A binder to the excisionase-family DNA binding domain-containing protein from Ruminococcus faces a mixed chemical problem. The site is largely helical, and its aliphatic and aromatic side chains lie among lysines and acidic residues, so nonpolar surface must be covered without stranding charges away from water.

Target sequence: MTEYEAYDKLFSKYPDVVTVKDVSEMLGLGIRNTYKLFSDGKLHSLNCCKKILVTKIEVINYVLQCAQQRGE

Starting nanobody (VHH): EVQLVESGGGLVKPGGSLRLSCAASGFPVSRVIMAWFRQAPGKEREFVSAITPTGDTAYADSVKGRFTISRDNAKNSLYLQMNSLRAEDTAVYYCAALVPVEYGGSFSMKAVWGQGTLVTVSS

Structure prediction before any mutation:
């Protein structure tokens, strides 16, 4: 099982497109800090709606990216 | 200051059990994604298990049914119960947490790692 597949399973209850509230729960962040991930360019909102939406795939890739930054 | 300290590693015979502990400081374990990884000599680091703030868990296929991840919010600690141990489980086991950090007005998440605890499974 790849790390991606492990996290995909971990978040299986969430839909393929997630809201800021969903990301807040997934990452354990307050809603304000979750918005900062988008404003700071760490996550990118889909360009389809006035509400911030992001793919679950992007959130998982962010987690993997952060886990790989050992010792920095 | 954010710190993770693993303990509980040792020498154990095949079929035996060990419980690893990871004491966290500087953040509550209930608020972040936490995970166990392992690295055997000459191999890449391998995912073992993770737990989310909501209590959802995941396991690598190689350990599923044998290992159990858990946390104790009162002791601010993460655990890995390892049963039915095999020689292939021999590795240094690392605790990791994905914590929020703010630097220069910018916000991000960062992995914090412990020093590791050695588990040797041998006849």

All structures and binding effects described here are predictions, and none is an experimental observation. Numbering runs sequentially along each chain rather than following an antibody scheme, and mutations are always in the binder.

## Mutant 1: A111→M

A111 in CDR3 rests against target A67. The binder with A111→M is predicted to be a stronger hit than the starting design and becomes the incumbent. Methionine keeps the same partner, and its longer, flexible chain probably covers that nonpolar spot more fully.

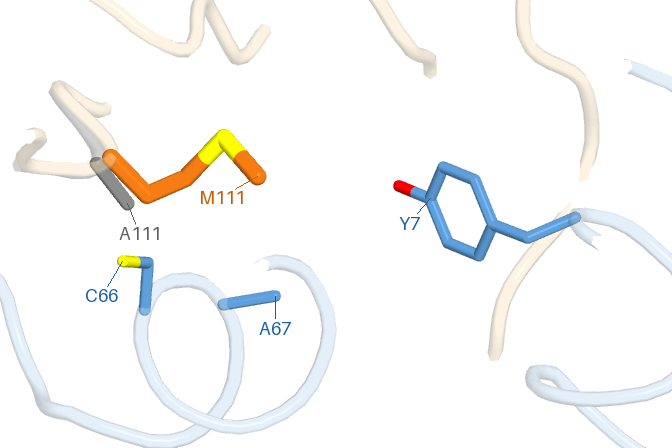
A111→M beside target Y7, C66 and A67, with the old side chain gray, the new one orange and target residues blue. Each close-up shows one of several predicted models, with close polar atoms joined by dashes; the text counts only contacts that most of the models share.

## Mutant 2: T54→P

T54 in CDR2 hydrogen-bonds to target K13. Following T54→P, predicted binding is unaltered, and threonine stays. Proline only grazes target K13 and E25, suggesting that the hydrogen bond contributes little.

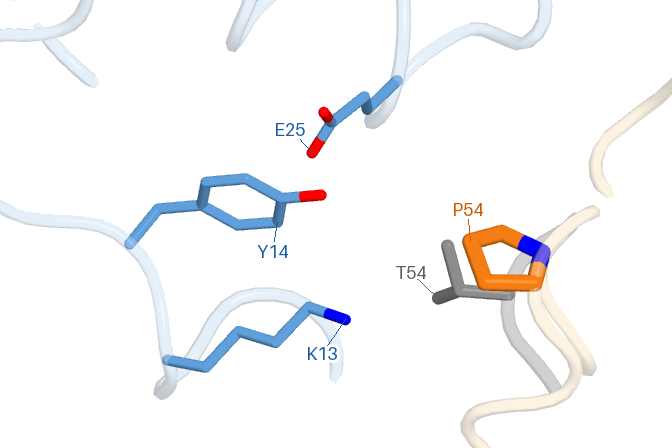
T54→P near target K13, Y14 and E25.

## Mutant 3: R31→K

R31 in CDR1 scarcely reaches target L27 and G28. The computed verdict on R31→K is that binding is unaffected, so arginine remains. Lysine keeps both the charge and the marginal contact.

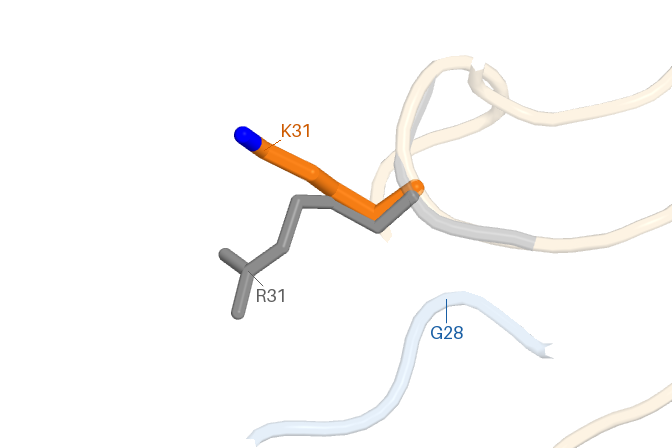
R31→K near target G28.

## Mutant 4: A58→V

A58 in CDR2 lies against target L10. With A58→V, the binder is a stronger predicted hit than the incumbent and replaces it. Valine reaches target M1, A6 and K9 as well as L10, plausibly filling space along the helix. Elsewhere, binder F107 gains a backbone hydrogen bond to target K42, while T54 loses its bond to target K13.

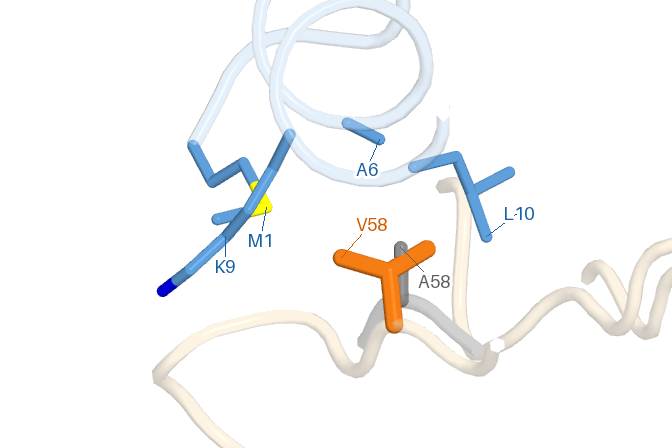
A58→V among target M1, A6, K9 and L10.

## Mutant 5: T52→S/F107→L

T52 in CDR2 touches target L10. F107 in CDR3 contacts target L29, N33, K36 and L37, with backbone hydrogen bonds to D40 and K42. Following T52→S/F107→L, predicted binding is greatly enhanced, and both mutations are kept.

Serine retains target L10, and leucine gives up only L29. Binder P53 now meets target M26, binder T54 and the G105 backbone hydrogen-bond to target K13 and K36 respectively, and binder R45 no longer sits near the like-charged target R70. Smaller side chains may let the loops settle closer, although this mutant cannot apportion the credit.

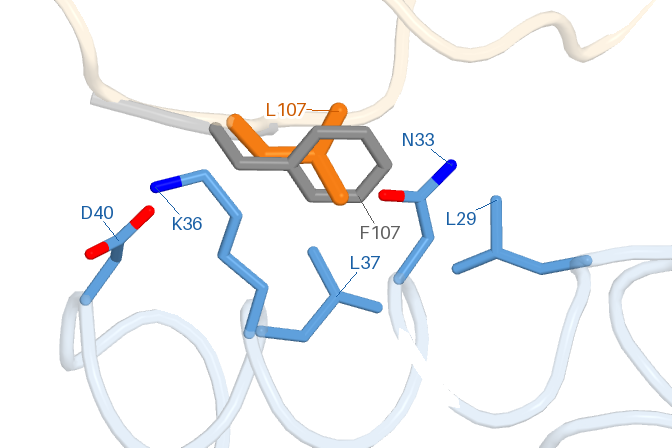
F107→L among target L29, N33, K36, L37 and D40.

## Mutant 6: T54→V/L107→F

T54 bonds to target K13 and touches E25, while L107 lies against target N33, K36 and L37. On balance, T54→V/L107→F leaves modelled binding unaffected, and the incumbent stands. Valine makes only glancing contact, and phenylalanine recovers target L29. Binder G105 loses its hydrogen bond while R45 forms a salt bridge with target E3, so gains and losses may cancel.

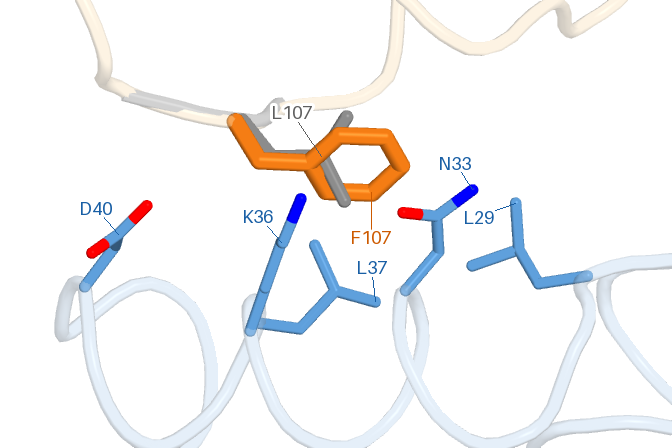
L107→F among target L29, N33, K36, L37 and D40.

## Mutant 7: I33→L/S106→L

I33 in CDR1 contacts target F11, and S106 in CDR3 hydrogen-bonds to target K42. The binder with I33→L/S106→L is a stronger predicted hit and becomes the incumbent. L33 spans target Y7 and F11, while L106 trades the hydrogen bond for packing against target D40. Binder M109 and W113 also gain target L27 and A67 respectively. Broader nonpolar coverage is the likely cause, but neither mutation is isolated.

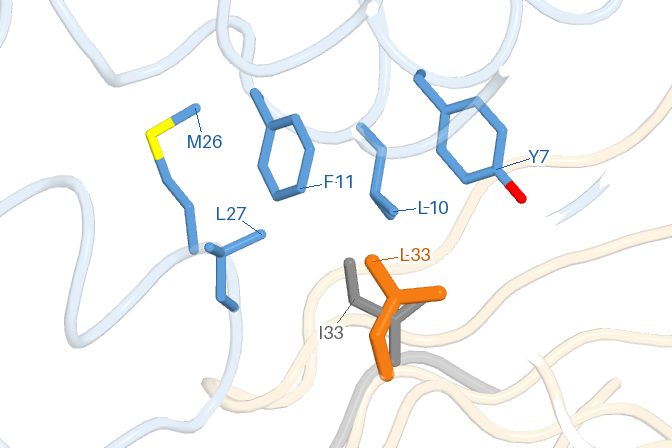
I33→L beside target Y7, L10, F11, M26 and L27.

## Mutant 8: L33→Y/M111→W

L33 sits against target Y7 and F11, and M111 against target A67. Following L33→Y/M111→W, predicted binding is sharply reduced, and both mutations are discarded. Tyrosine adds target L10, while tryptophan adds V63 and C66 and hydrogen-bonds to the V63 backbone. Several contacts elsewhere shift, suggesting that one or both rings are too bulky to fit comfortably.

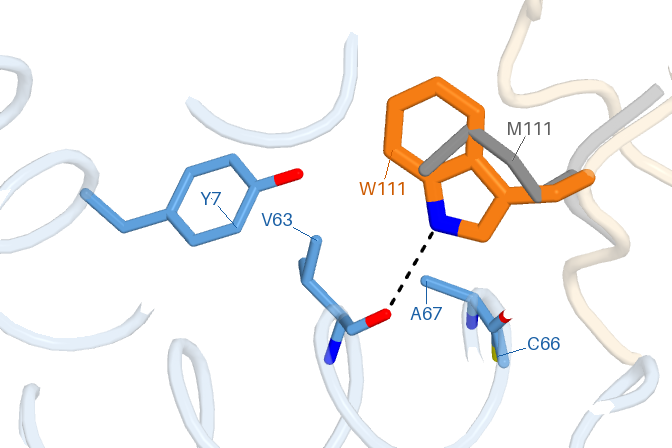
M111→W beside target Y7, V63, C66 and A67.

## Mutant 9: S52→K

S52 rests on target L10. The computed verdict on S52→K is far poorer binding, so serine stays. Lysine reaches target F11 but brings positive charge close to target K13, and binder P53 loses target E25, M26 and G28. Repulsion and crowding probably both contribute.

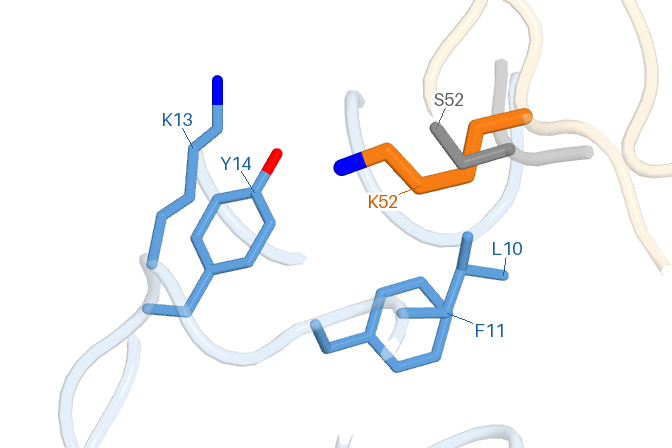
S52→K near target L10, F11, K13 and Y14.

## Mutant 10: T54→Q

In the incumbent, T54 hydrogen-bonds to target K13. The binder with T54→Q is predicted to be a comparable hit and is set aside. Glutamine leans on target E25 instead, again suggesting that the bond is dispensable.

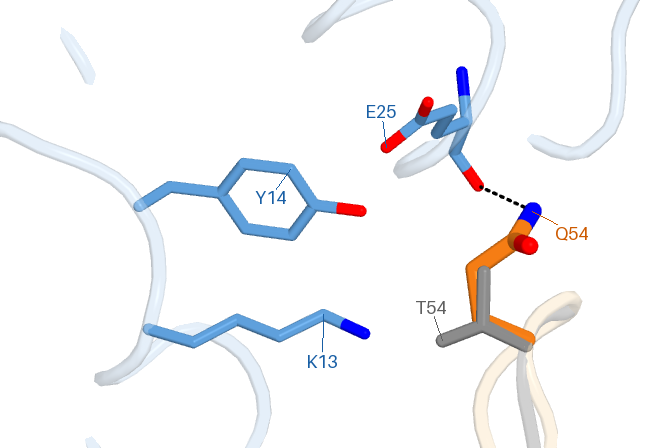
T54→Q near target K13, Y14 and E25.

## Mutant 11: L107→F/S108→G

L107 contacts target N33, K36 and L37, and its CDR3 neighbour S108 touches target K42. Following L107→F/S108→G, modelled binding is unaltered, and neither is adopted. Phenylalanine regains target L29 and keeps the backbone bonds, while glycine hardly engages the target. Restoring phenylalanine has twice carried no evident cost, which points indirectly to S52 as the main source of the gain in mutant 5.

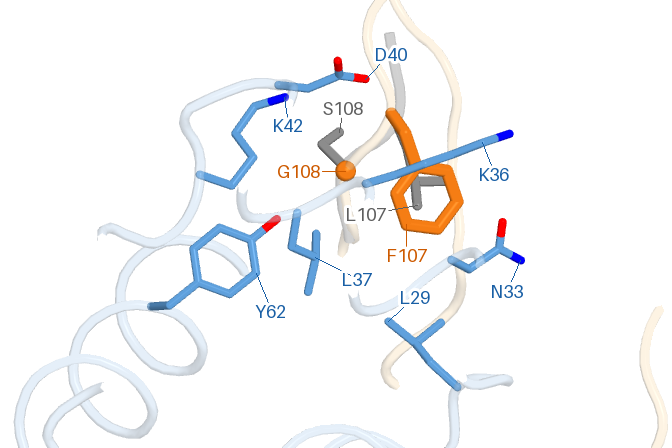
L107→F/S108→G among target L29, N33, K36, L37, D40, K42 and Y62.

## Mutant 12: I51→M/S108→T

I51 in CDR2 only brushes target L10, and S108 lies against target K42. Overall, I51→M/S108→T is expected to leave binding unaffected, so the incumbent remains. Methionine is equally peripheral, threonine hydrogen-bonds to target Y62, and binder R45 pairs with target E3. These polar contacts may merely repay the cost of displacing water.

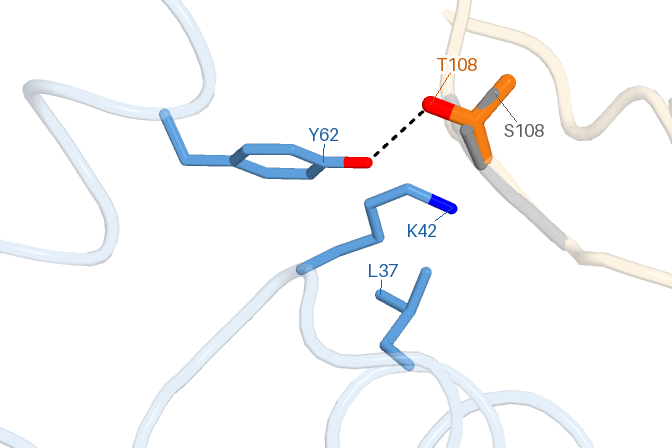
S108→T near target L37, K42 and Y62.

## Mutant 13: P100→Q

P100 in CDR3 contacts target L29. With P100→Q, the binder is modelled as a hit comparable to the incumbent, and proline is retained. Glutamine preserves that contact, so the proline ring appears inessential.

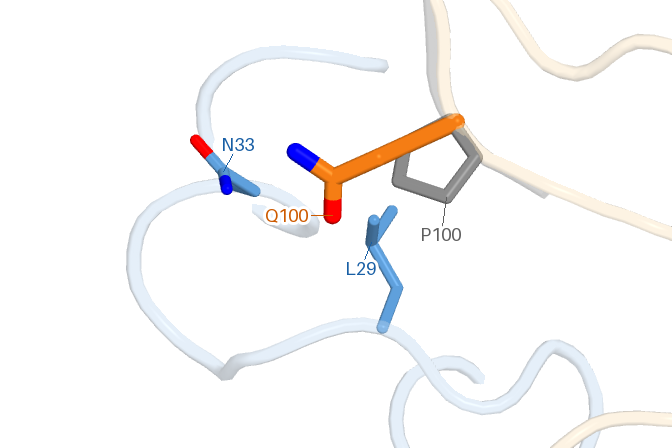
P100→Q beside target L29 and N33.

## Mutant 14: I51→M/S52→I

I51 skims target L10, against which S52 packs. Following I51→M/S52→I, predicted binding is reduced, and the pair is dropped. Methionine has no stable target contact. Isoleucine touches target L10 and F11, but binder L33 loses F11 and binder P53 loses target E25 and M26. Since I51→M is tolerated in mutant 12, bulk at position 52 is the likelier cause, even without a charge.

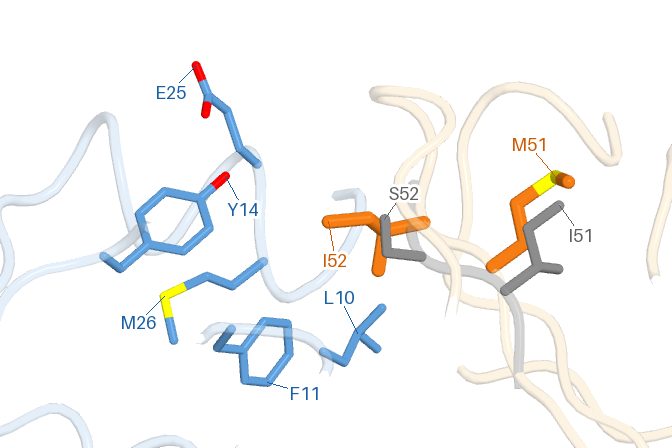
I51→M/S52→I near target L10, F11, Y14, E25 and M26.

## Mutant 15: G105→T

G105 in CDR3 makes a backbone hydrogen bond to target K36. The computed verdict on G105→T is unaffected binding, and glycine stays. The bond survives, presumably because it needs no particular side chain.

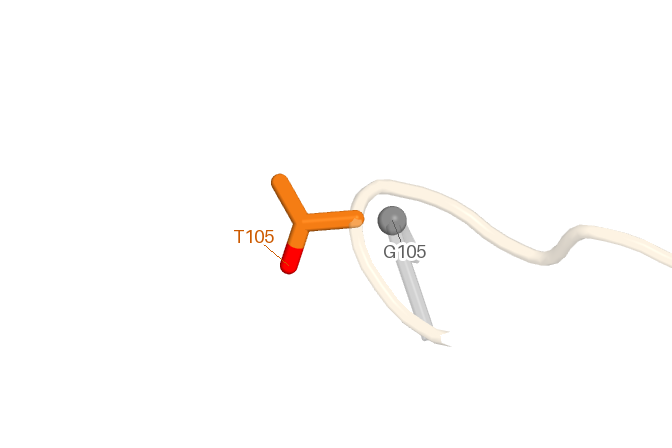
G105→T, with no target residue close enough to be drawn.

## Mutant 16: S108→G

S108 abuts target K42. The binder with S108→G alone is a comparable predicted hit and is not carried forward. Glycine only grazes target L37, K42 and Y62, so the serine side chain seems to add little.

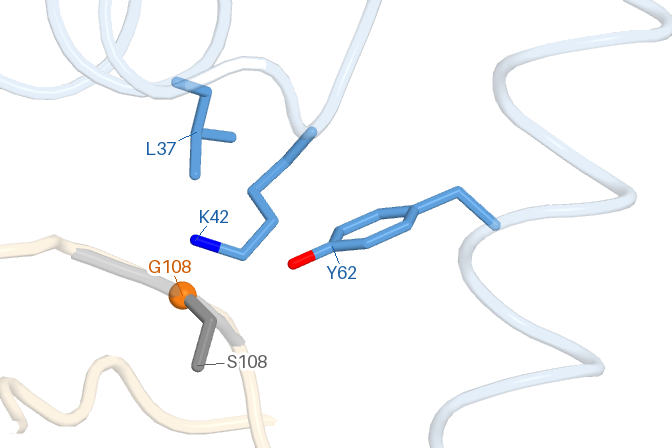
S108→G near target L37, K42 and Y62.

## Mutant 17: D56→M/L106→N

D56 in CDR2 forms a salt bridge with target K13, and L106 rests on target D40. Following D56→M/L106→N, predicted binding is unaltered, and the incumbent holds. Methionine merely brushes target L10, and target K13 loses both the bridge and its bond to binder T54. Asparagine keeps target D40 and hydrogen-bonds to K42. Either this compensates or the lost interactions are worth little.

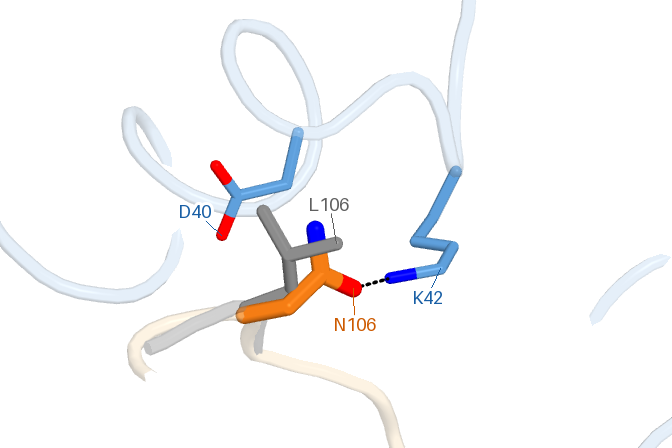
L106→N beside target D40 and K42.

## What the predictions favor

The best design is mutant 7, which carries I33→L/T52→S/A58→V/S106→L/F107→L/A111→M relative to the start. It is predicted to bind far better than the starting nanobody, and its interface is modelled with confidence.

Final sequence: EVQLVESGGGLVKPGGSLRLSCAASGFPVSRVLMAWFRQAPGKEREFVSAISPTGDTVYADSVKGRFTISRDNAKNSLYLQMNSLRAEDTAVYYCAALVPVEYGGLLSMKMVWGQGTLVTVSS

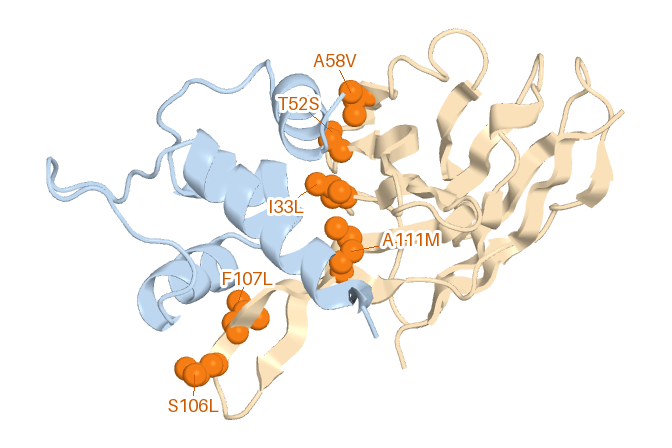
The final complex, with the target pale blue, the binder pale orange and side chains that differ from the start as orange spheres.

The predictions favor moderately sized aliphatic side chains against the target's helices. The clearest cases are binder V58 on target A6, K9 and L10, and binder M111 on target A67. Binder L33, on target Y7 and F11, is favored jointly with L106. Position 52 appears to need a small residue such as serine, leaving binder P53 free to lie against target E25, M26 and G28.

In CDR3, either leucine or phenylalanine at 107 covers target N33, K36 and L37 while keeping backbone bonds to D40 and K42. Binder M109 engages target L27, L29 and Y62, although its importance is untested. Binder positions 31, 51, 54, 56, 100, 105 and 108 tolerate the mutations tried, some only in pairs, without predicted gain.

The models disfavor bulk at 52, especially with a positive charge near target K13, and large aromatics at 33 and 111 together. Extra contacts made by one side chain appear to help little when they unseat the packing around it.